The target was a pyridoxamine 5'-phosphate oxidase family protein from Natrarchaeobius.

Target sequence: MSNTVASVSGVDMPEDEIDSFLEKTGIGTLSFGTEDGGYAVPMSFGFDRDNQRCLFQFVSDDDSTKEAHLERSNRVTLTVYEWSEVDDWRSVVLRGSLDELPDDELYDAADTFSDYAVPVSLSIFEKKATELDFSWYTLDVRSKSGRWAKPIETDG

Starting minibinder: MRRITREARRRLIDLIFGLSDDEENYEEYIEELREIIQRYLPDELADLFIQFLEEINPQRFGRFTREDARNLISFLIYLIQNNENAYIYSRR

In silico complex, binder last:
Amino acid sequence: MSNTVASVSGVDMPEDEIDSFLEKTGIGTLSFGTEDGGYAVPMSFGFDRDNQRCLFQFVSDDDSTKEAHLERSNRVTLTVYEWSEVDDWRSVVLRGSLDELPDDELYDAADTFSDYAVPVSLSIFEKKATELDFSWYTLDVRSKSGRWAKPIETDG
Amino acid sequence: MRRITREARRRLIDLIFGLSDDEENYEEYIEELREIIQRYLPDELADLFIQFLEEINPQRFGRFTREDARNLISFLIYLIQNNENAYIYSRR
């Protein structure tokens, strides 16, 4: 009988596997540093592999907490993970700069977001869609790292 | 349902920016927007788009702003995404 906490040694993902994972996932947790600590929110995103950036559509109901933090610092972290079993998981962390998307880049961003981002219901049941503010941001990736499970090998 | 083409999506974006950037041709842009939307989106989604557009700039008492254009484009992309993913999930 083993009293071992199940441990899965993660190993570094090759960059092409990180990029493939980011392309297929389309939703993650976007985190901001603040003077009061961290702020994190789930966000759909599209990964633009060629330009190494993530495209986000922000939806706001006039509570501009995200925008206020961005005015102080645009450095953010995006965490994306997938877990199926103790020995079948992967996790990617992106760090970079989040900036508002220029209008002339919206065409490519719309293509990328439409192709890759997970659709989310506008859970705007408290407000009409027209009362929401939509904006577009890019996370230009400065660094990324990924780990994935390696099956625990047992000598039978 | 017909999947919207990249070219049509990009044309829609052009037309929407035209609403804010070229007020002289506003009605022509609206006409073409409606035609493309009705061609590519099912009636339910097309109606939602038109309703959103009318609520953004009701009765044309104000100018359609760049912010209005970005909001409309954002809602358009949401509708397109929902149409395409409904198709994927409805198979089998």

All structures here were modeled, and every effect on binding is a prediction, not a measurement.

Trial 1 combined R6Y and S74T. In binder helix 1, Arg6 formed a salt bridge with target Asp111; in helix 4, Ser74 touched target Phe134 and hydrogen-bonded to Gln57 and Trp136. Per the model, the pair probably impaired recognition of the target. Thr74 kept serine's bonds, but Tyr6 only grazed Asp111, making the lost salt bridge a plausible cause.

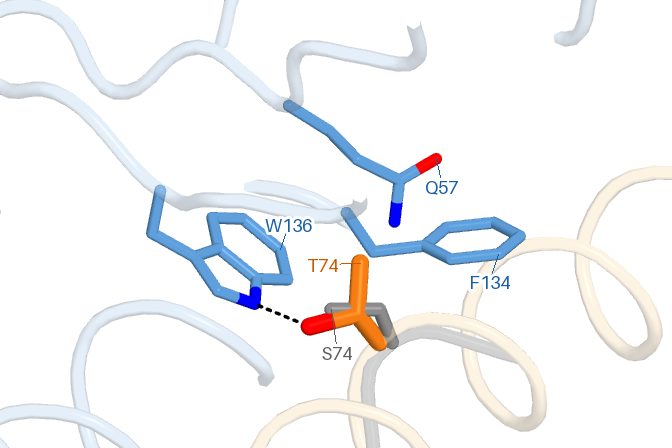
S74T beside target Gln57, Phe134 and Trp136, with the old side chain gray, the new one orange and target residues blue. Each close-up shows one of several predicted models, with close polar atoms joined by dashes; the discussion ignores those that don't recur across predictions.

Trial 2 made R10H in helix 1, where arginine lay against target Tyr107 and paired with Asp108 and Asp111. In this variant, predicted recognition was improved over the parent, and the change was kept. His10 retained the Tyr107 contact and hydrogen-bonded to Asp111. A compact ring may have fitted well enough to outweigh the lost salt bridges.

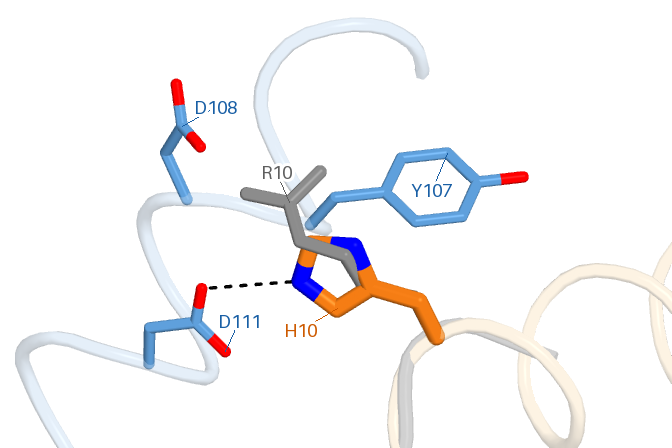
R10H with target Tyr107, Asp108 and Asp111.

Trial 3 paired R9Y with Q81N. Binder Arg9 formed a salt bridge with target Asp111, while Gln81, in helix 4, touched target Pro119 and bonded to the backbone of Phe113 and Ala117. The modeled interaction lost much strength against the parent. The binder shifted, Tyr9 met Asp111 without a complementary charge, and Asn81 only skimmed the target. Lost charge and shorter reach could both have contributed.

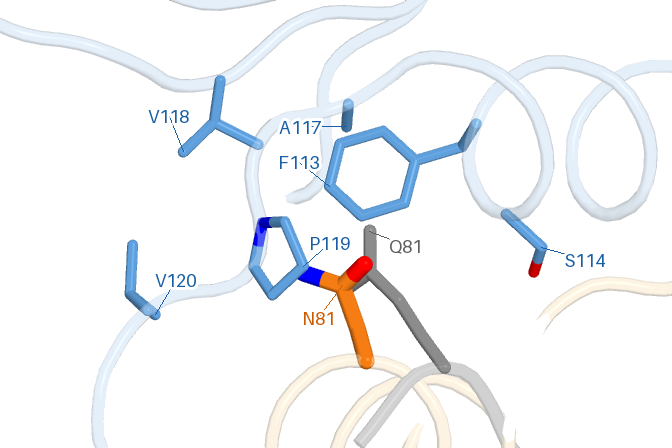
Q81N near target Phe113, Ala117 and Pro119.

Trial 4 introduced F52L in helix 3 and F75L in helix 4. Both phenylalanines touched target Ala129, with Phe52 also against Thr130 and Phe134, and Phe75 against Leu122. The variant's affinity was estimated to be lower than the parent's. In a shifted pose, Leu75 met Ala129 and Phe134, Leu52 made little contact, and binder Glu55 lost its bond to Thr130. The smaller side chains probably covered this patch less well.

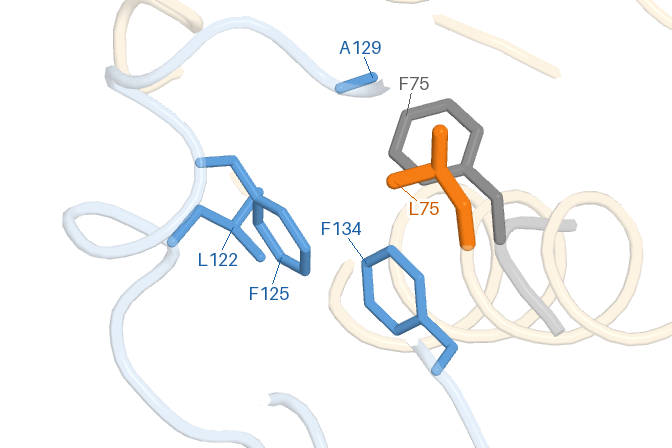
F75L among target Leu122, Phe125, Ala129 and Phe134.

Trial 5 made R9K and I77V. Binder Arg9 paired with target Asp111, and Ile77, in helix 4, rested on target Ala110 and Trp136. Per the model, the changes probably enhanced recognition, and both were carried forward. Lys9 bridged target Asp111 and Asp115 and hydrogen-bonded to Ser114, while Val77 added contacts with Phe113 and Ser114. Either could have seated the binder better along this target helix.

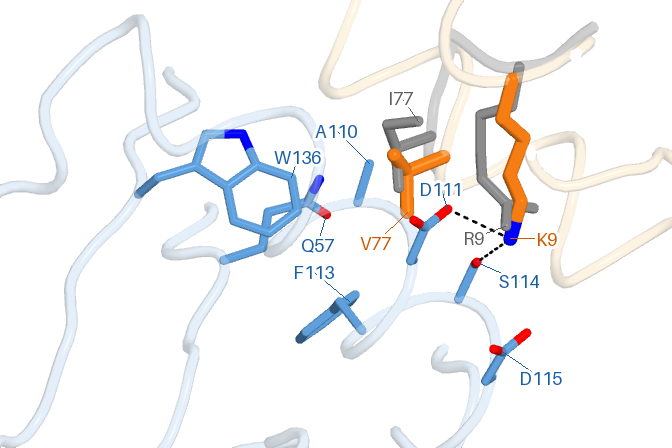
I77V and R9K with target Asp111, Phe113, Ser114, Asp115 and Trp136.

Trial 6 combined K9S and R66L. Binder Lys9 held target Asp111, Ser114 and Asp115, and Arg66, in helix 4, paired with target Asp103. Predicted recognition was far poorer than in the parent. Neither replacement made a lasting contact, and the binder shifted. Removing two positive charges facing an acidic surface was the likely cost.

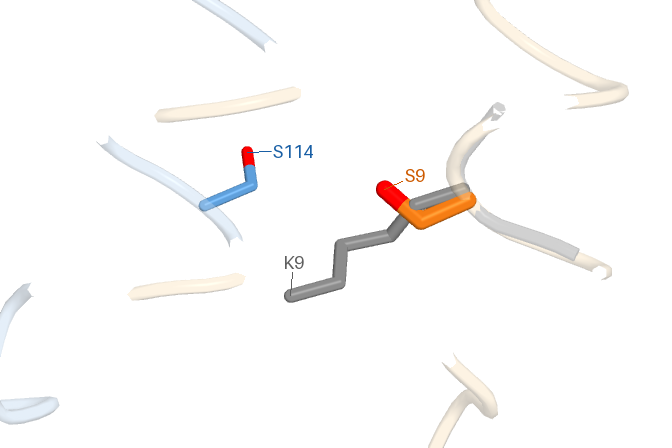
K9S near target Ser114, with the old binder laid onto the new pose.

Trial 7 made N85E in helix 4, where asparagine touched target Pro119. The modeled interaction kept about the strength of the parent, which was retained. Glu85 found no stable partner, suggesting that the asparagine's contact contributed little in this pose.

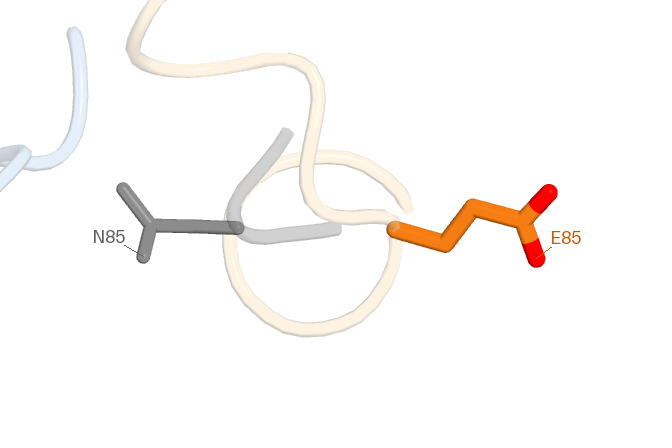
N85E, with the old binder laid onto the new pose and no target residue near enough to draw.

Trial 8 made I73V in helix 4, where isoleucine lightly brushed target Leu106. Affinity was estimated to be lower than the parent's. Val73 actually made fuller contact with Leu106, so local packing did not explain the result. Binder His10 lost a backbone bond to target Tyr107 and Phe17 lost its packing there, possibly an indirect cost.

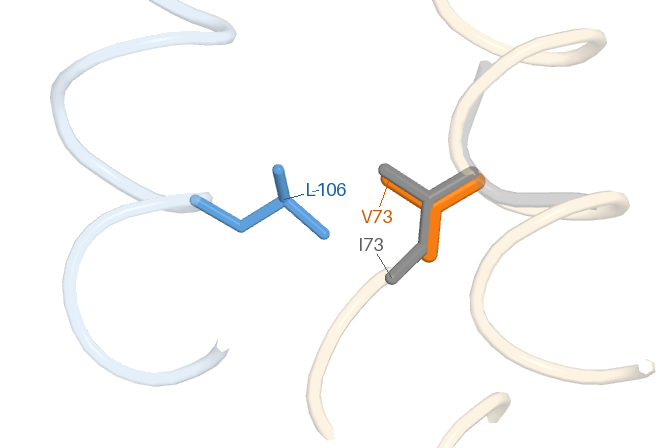
I73V beside target Leu106.

Trial 9 paired F17R with L48E. In helix 1, Phe17 lay against target Asp103, Leu106 and Tyr107; in helix 3, Leu48 had no consistent target contact. Per the model, the pair probably enhanced recognition, and this variant became the parent. Arg17 stayed on Tyr107 and gained a salt bridge to Asp108, while Glu48 remained unengaged. The pose shifted, moving binder Arg6 from target Asp111 to Asp115. The new charge pairing may have helped, though neither change was tested alone.

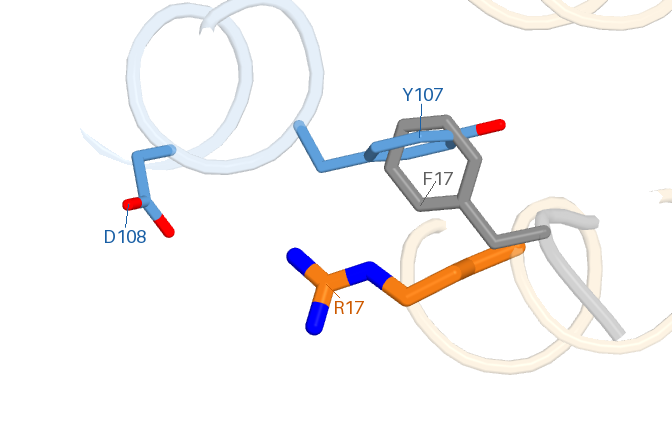
F17R with target Tyr107 and Asp108, the old binder laid onto the new pose.

Trial 10 combined R6K, R17L and N85I. Binder Arg6 paired with target Asp115, Arg17 engaged Tyr107 and Asp108, and Asn85 bonded to the Pro119 backbone. Predicted recognition was much poorer than in the parent. Lys6 preserved its salt bridge, but Leu17 only grazed Tyr107, and Ile85 lay along target Pro119 to Ser121 without the hydrogen bond. The added packing apparently could not replace the lost polar contacts.

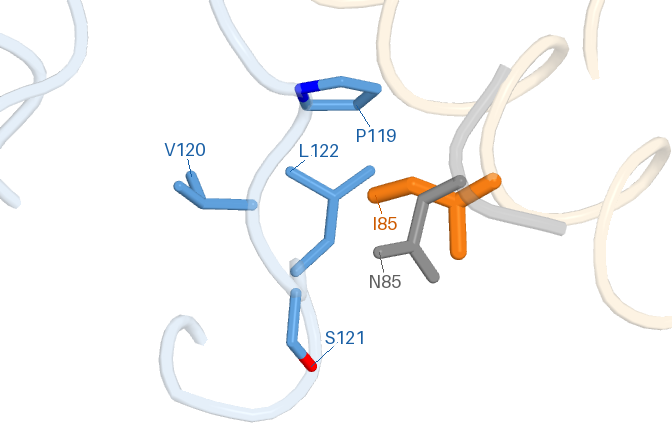
N85I alongside target Pro119, Val120, Ser121 and Leu122.

Trial 11 made H10Y and Q81E. Binder His10 touched target Asp111 and bonded to Asp115; Gln81 touched target Phe113 and Pro119 and bonded to the Val118 backbone. The computed interaction lost a great deal of strength against the parent. No reliable pose emerged, so any explanation is tentative: tyrosine may have been too bulky, or glutamate's charge unwelcome on this acidic target.

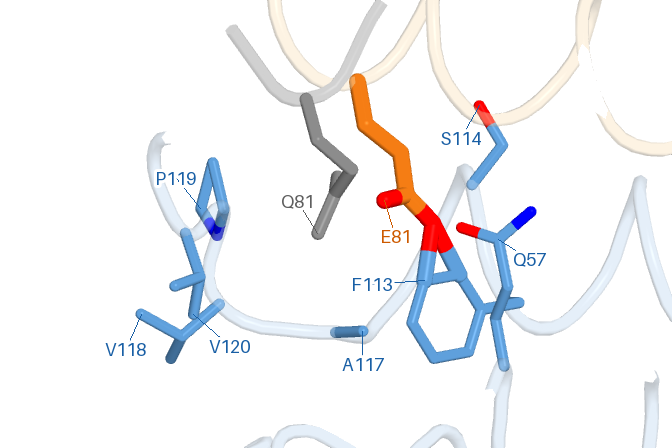
Q81E near target Gln57, Phe113, Val118 and Pro119.

Trial 12 made R70A in helix 4, where arginine paired with target Asp103 and leaned on Leu106. Affinity was estimated to be far lower than the parent's. The binder adopted a different pose, with Ala70 against target Leu106 and Trp136. The long, charged side chain had probably helped fix the binder's orientation.

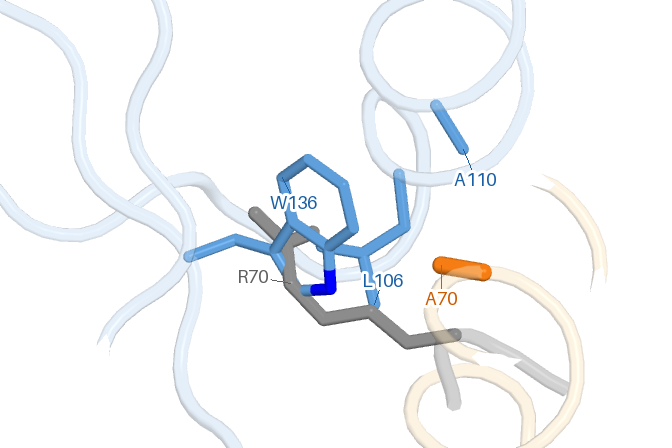
R70A with target Leu106, Ala110 and Trp136, the old binder laid onto the new pose.

Trial 13 brought F75V, Q81W and I88W into helix 4. Phe75 touched target Ala129 and Phe134, Gln81 engaged Phe113, Val118 and Pro119, and Ile88 rested on Pro119. Per the model, the changes probably impaired recognition. Trp81 kept glutamine's contacts and added target Ser44 and Val120, but Val75 lost Ala129 and Trp88 had no steady partner. Those losses may have outweighed the added packing.

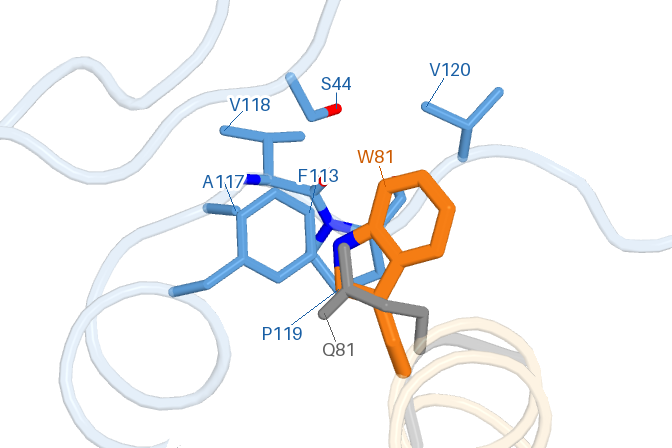
Q81W among target Ser44, Phe113, Val118, Pro119 and Val120.

Trial 14 combined F52I, Q81M and N82K. Binder Phe52 touched target Thr130, Gln81 engaged Phe113, Val118 and Pro119, and Asn82 skimmed the loop from Val120 to Leu122. Predicted recognition was improved over the parent, and all three changes were kept. Ile52 stayed on Thr130, and Met81 lay against target Phe113, Ala117 and Pro119. Binder Lys82 and Tyr78 both reached target Ile124 and bonded to the Phe125 backbone. A firmer hold on this loop and methionine's nonpolar fit were plausible contributors, though neither was isolated.

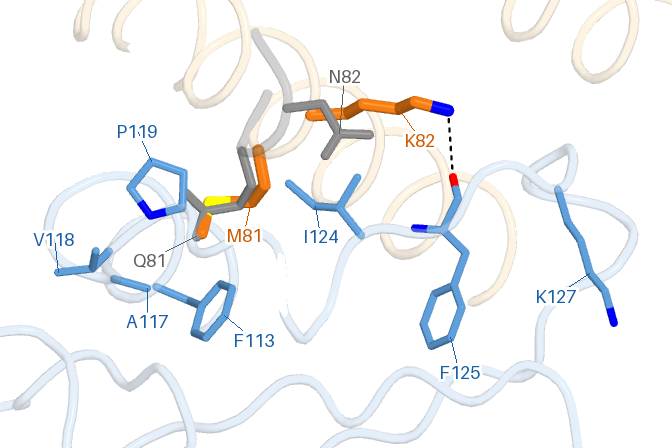
Q81M and N82K with target Phe113, Ala117, Pro119, Ile124 and Phe125.

Trial 15 made F75Y, where phenylalanine lay against target Ala129, Thr130 and Phe134. The modeled interaction roughly kept the parent's strength, and the change was not adopted. Tyr75 touched the same residues, suggesting that the ring did the work and the hydroxyl added little.

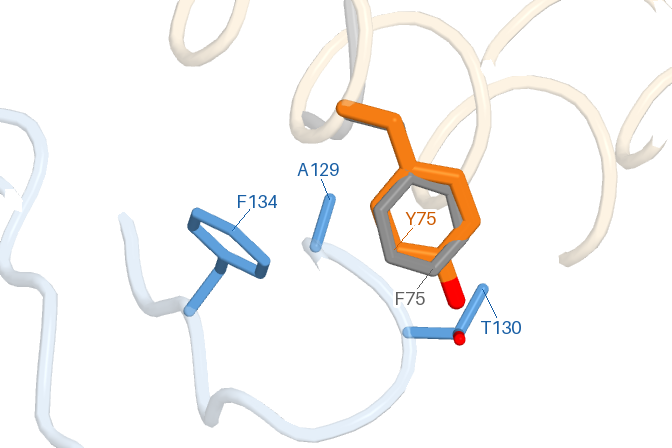
F75Y beside target Ala129, Thr130 and Phe134.

The best design came from trial 14 and carried R9K, R10H, F17R, L48E, F52I, I77V, Q81M and N82K. Its predicted binding was far better than the starting design's, with a confidently modeled interface.

Final sequence: MRRITREAKHRLIDLIRGLSDDEENYEEYIEELREIIQRYLPDELADEFIQILEEINPQRFGRFTREDARNLISFLVYLIMKNENAYIYSRR

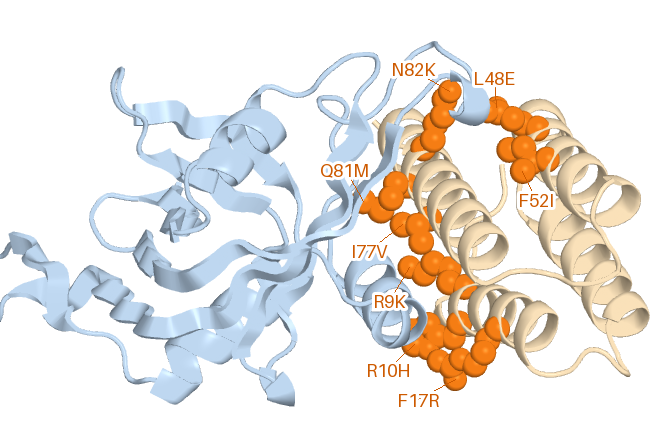
The final complex, with the target pale blue, the binder pale orange and side chains that differ from the start as orange spheres.

The predictions favored positive or hydrogen-bonding side chains facing the target's aspartates: binder Arg6 and His10 at Asp115, Arg17 at Asp108, and Arg70 at Asp103, with Lys9 bonding to nearby target Ser114. Of these, His10 and Arg70 had the support of single changes.

Along helix 4, they favored mostly nonpolar packing: Ile73 on target Leu106 and Tyr107, an aromatic ring at position 75 on Ala129 and Phe134, Val77 on Phe113 and Trp136, and Met81 on Phe113 and Pro119. Hydrogen bonds completed the modeled interface, including those from binder Ser74 to target Gln57 and Trp136, and from Glu48, Tyr78, Lys82 and Asn85 to the target's loop backbone.

The predictions argued against shortening binder Arg70 or Ile73. Less certainly, because the changes came in combinations, they also disfavored removing positive charge at positions 6, 9, 17 or 66, losing the ring at 75, and placing asparagine or glutamate at 81.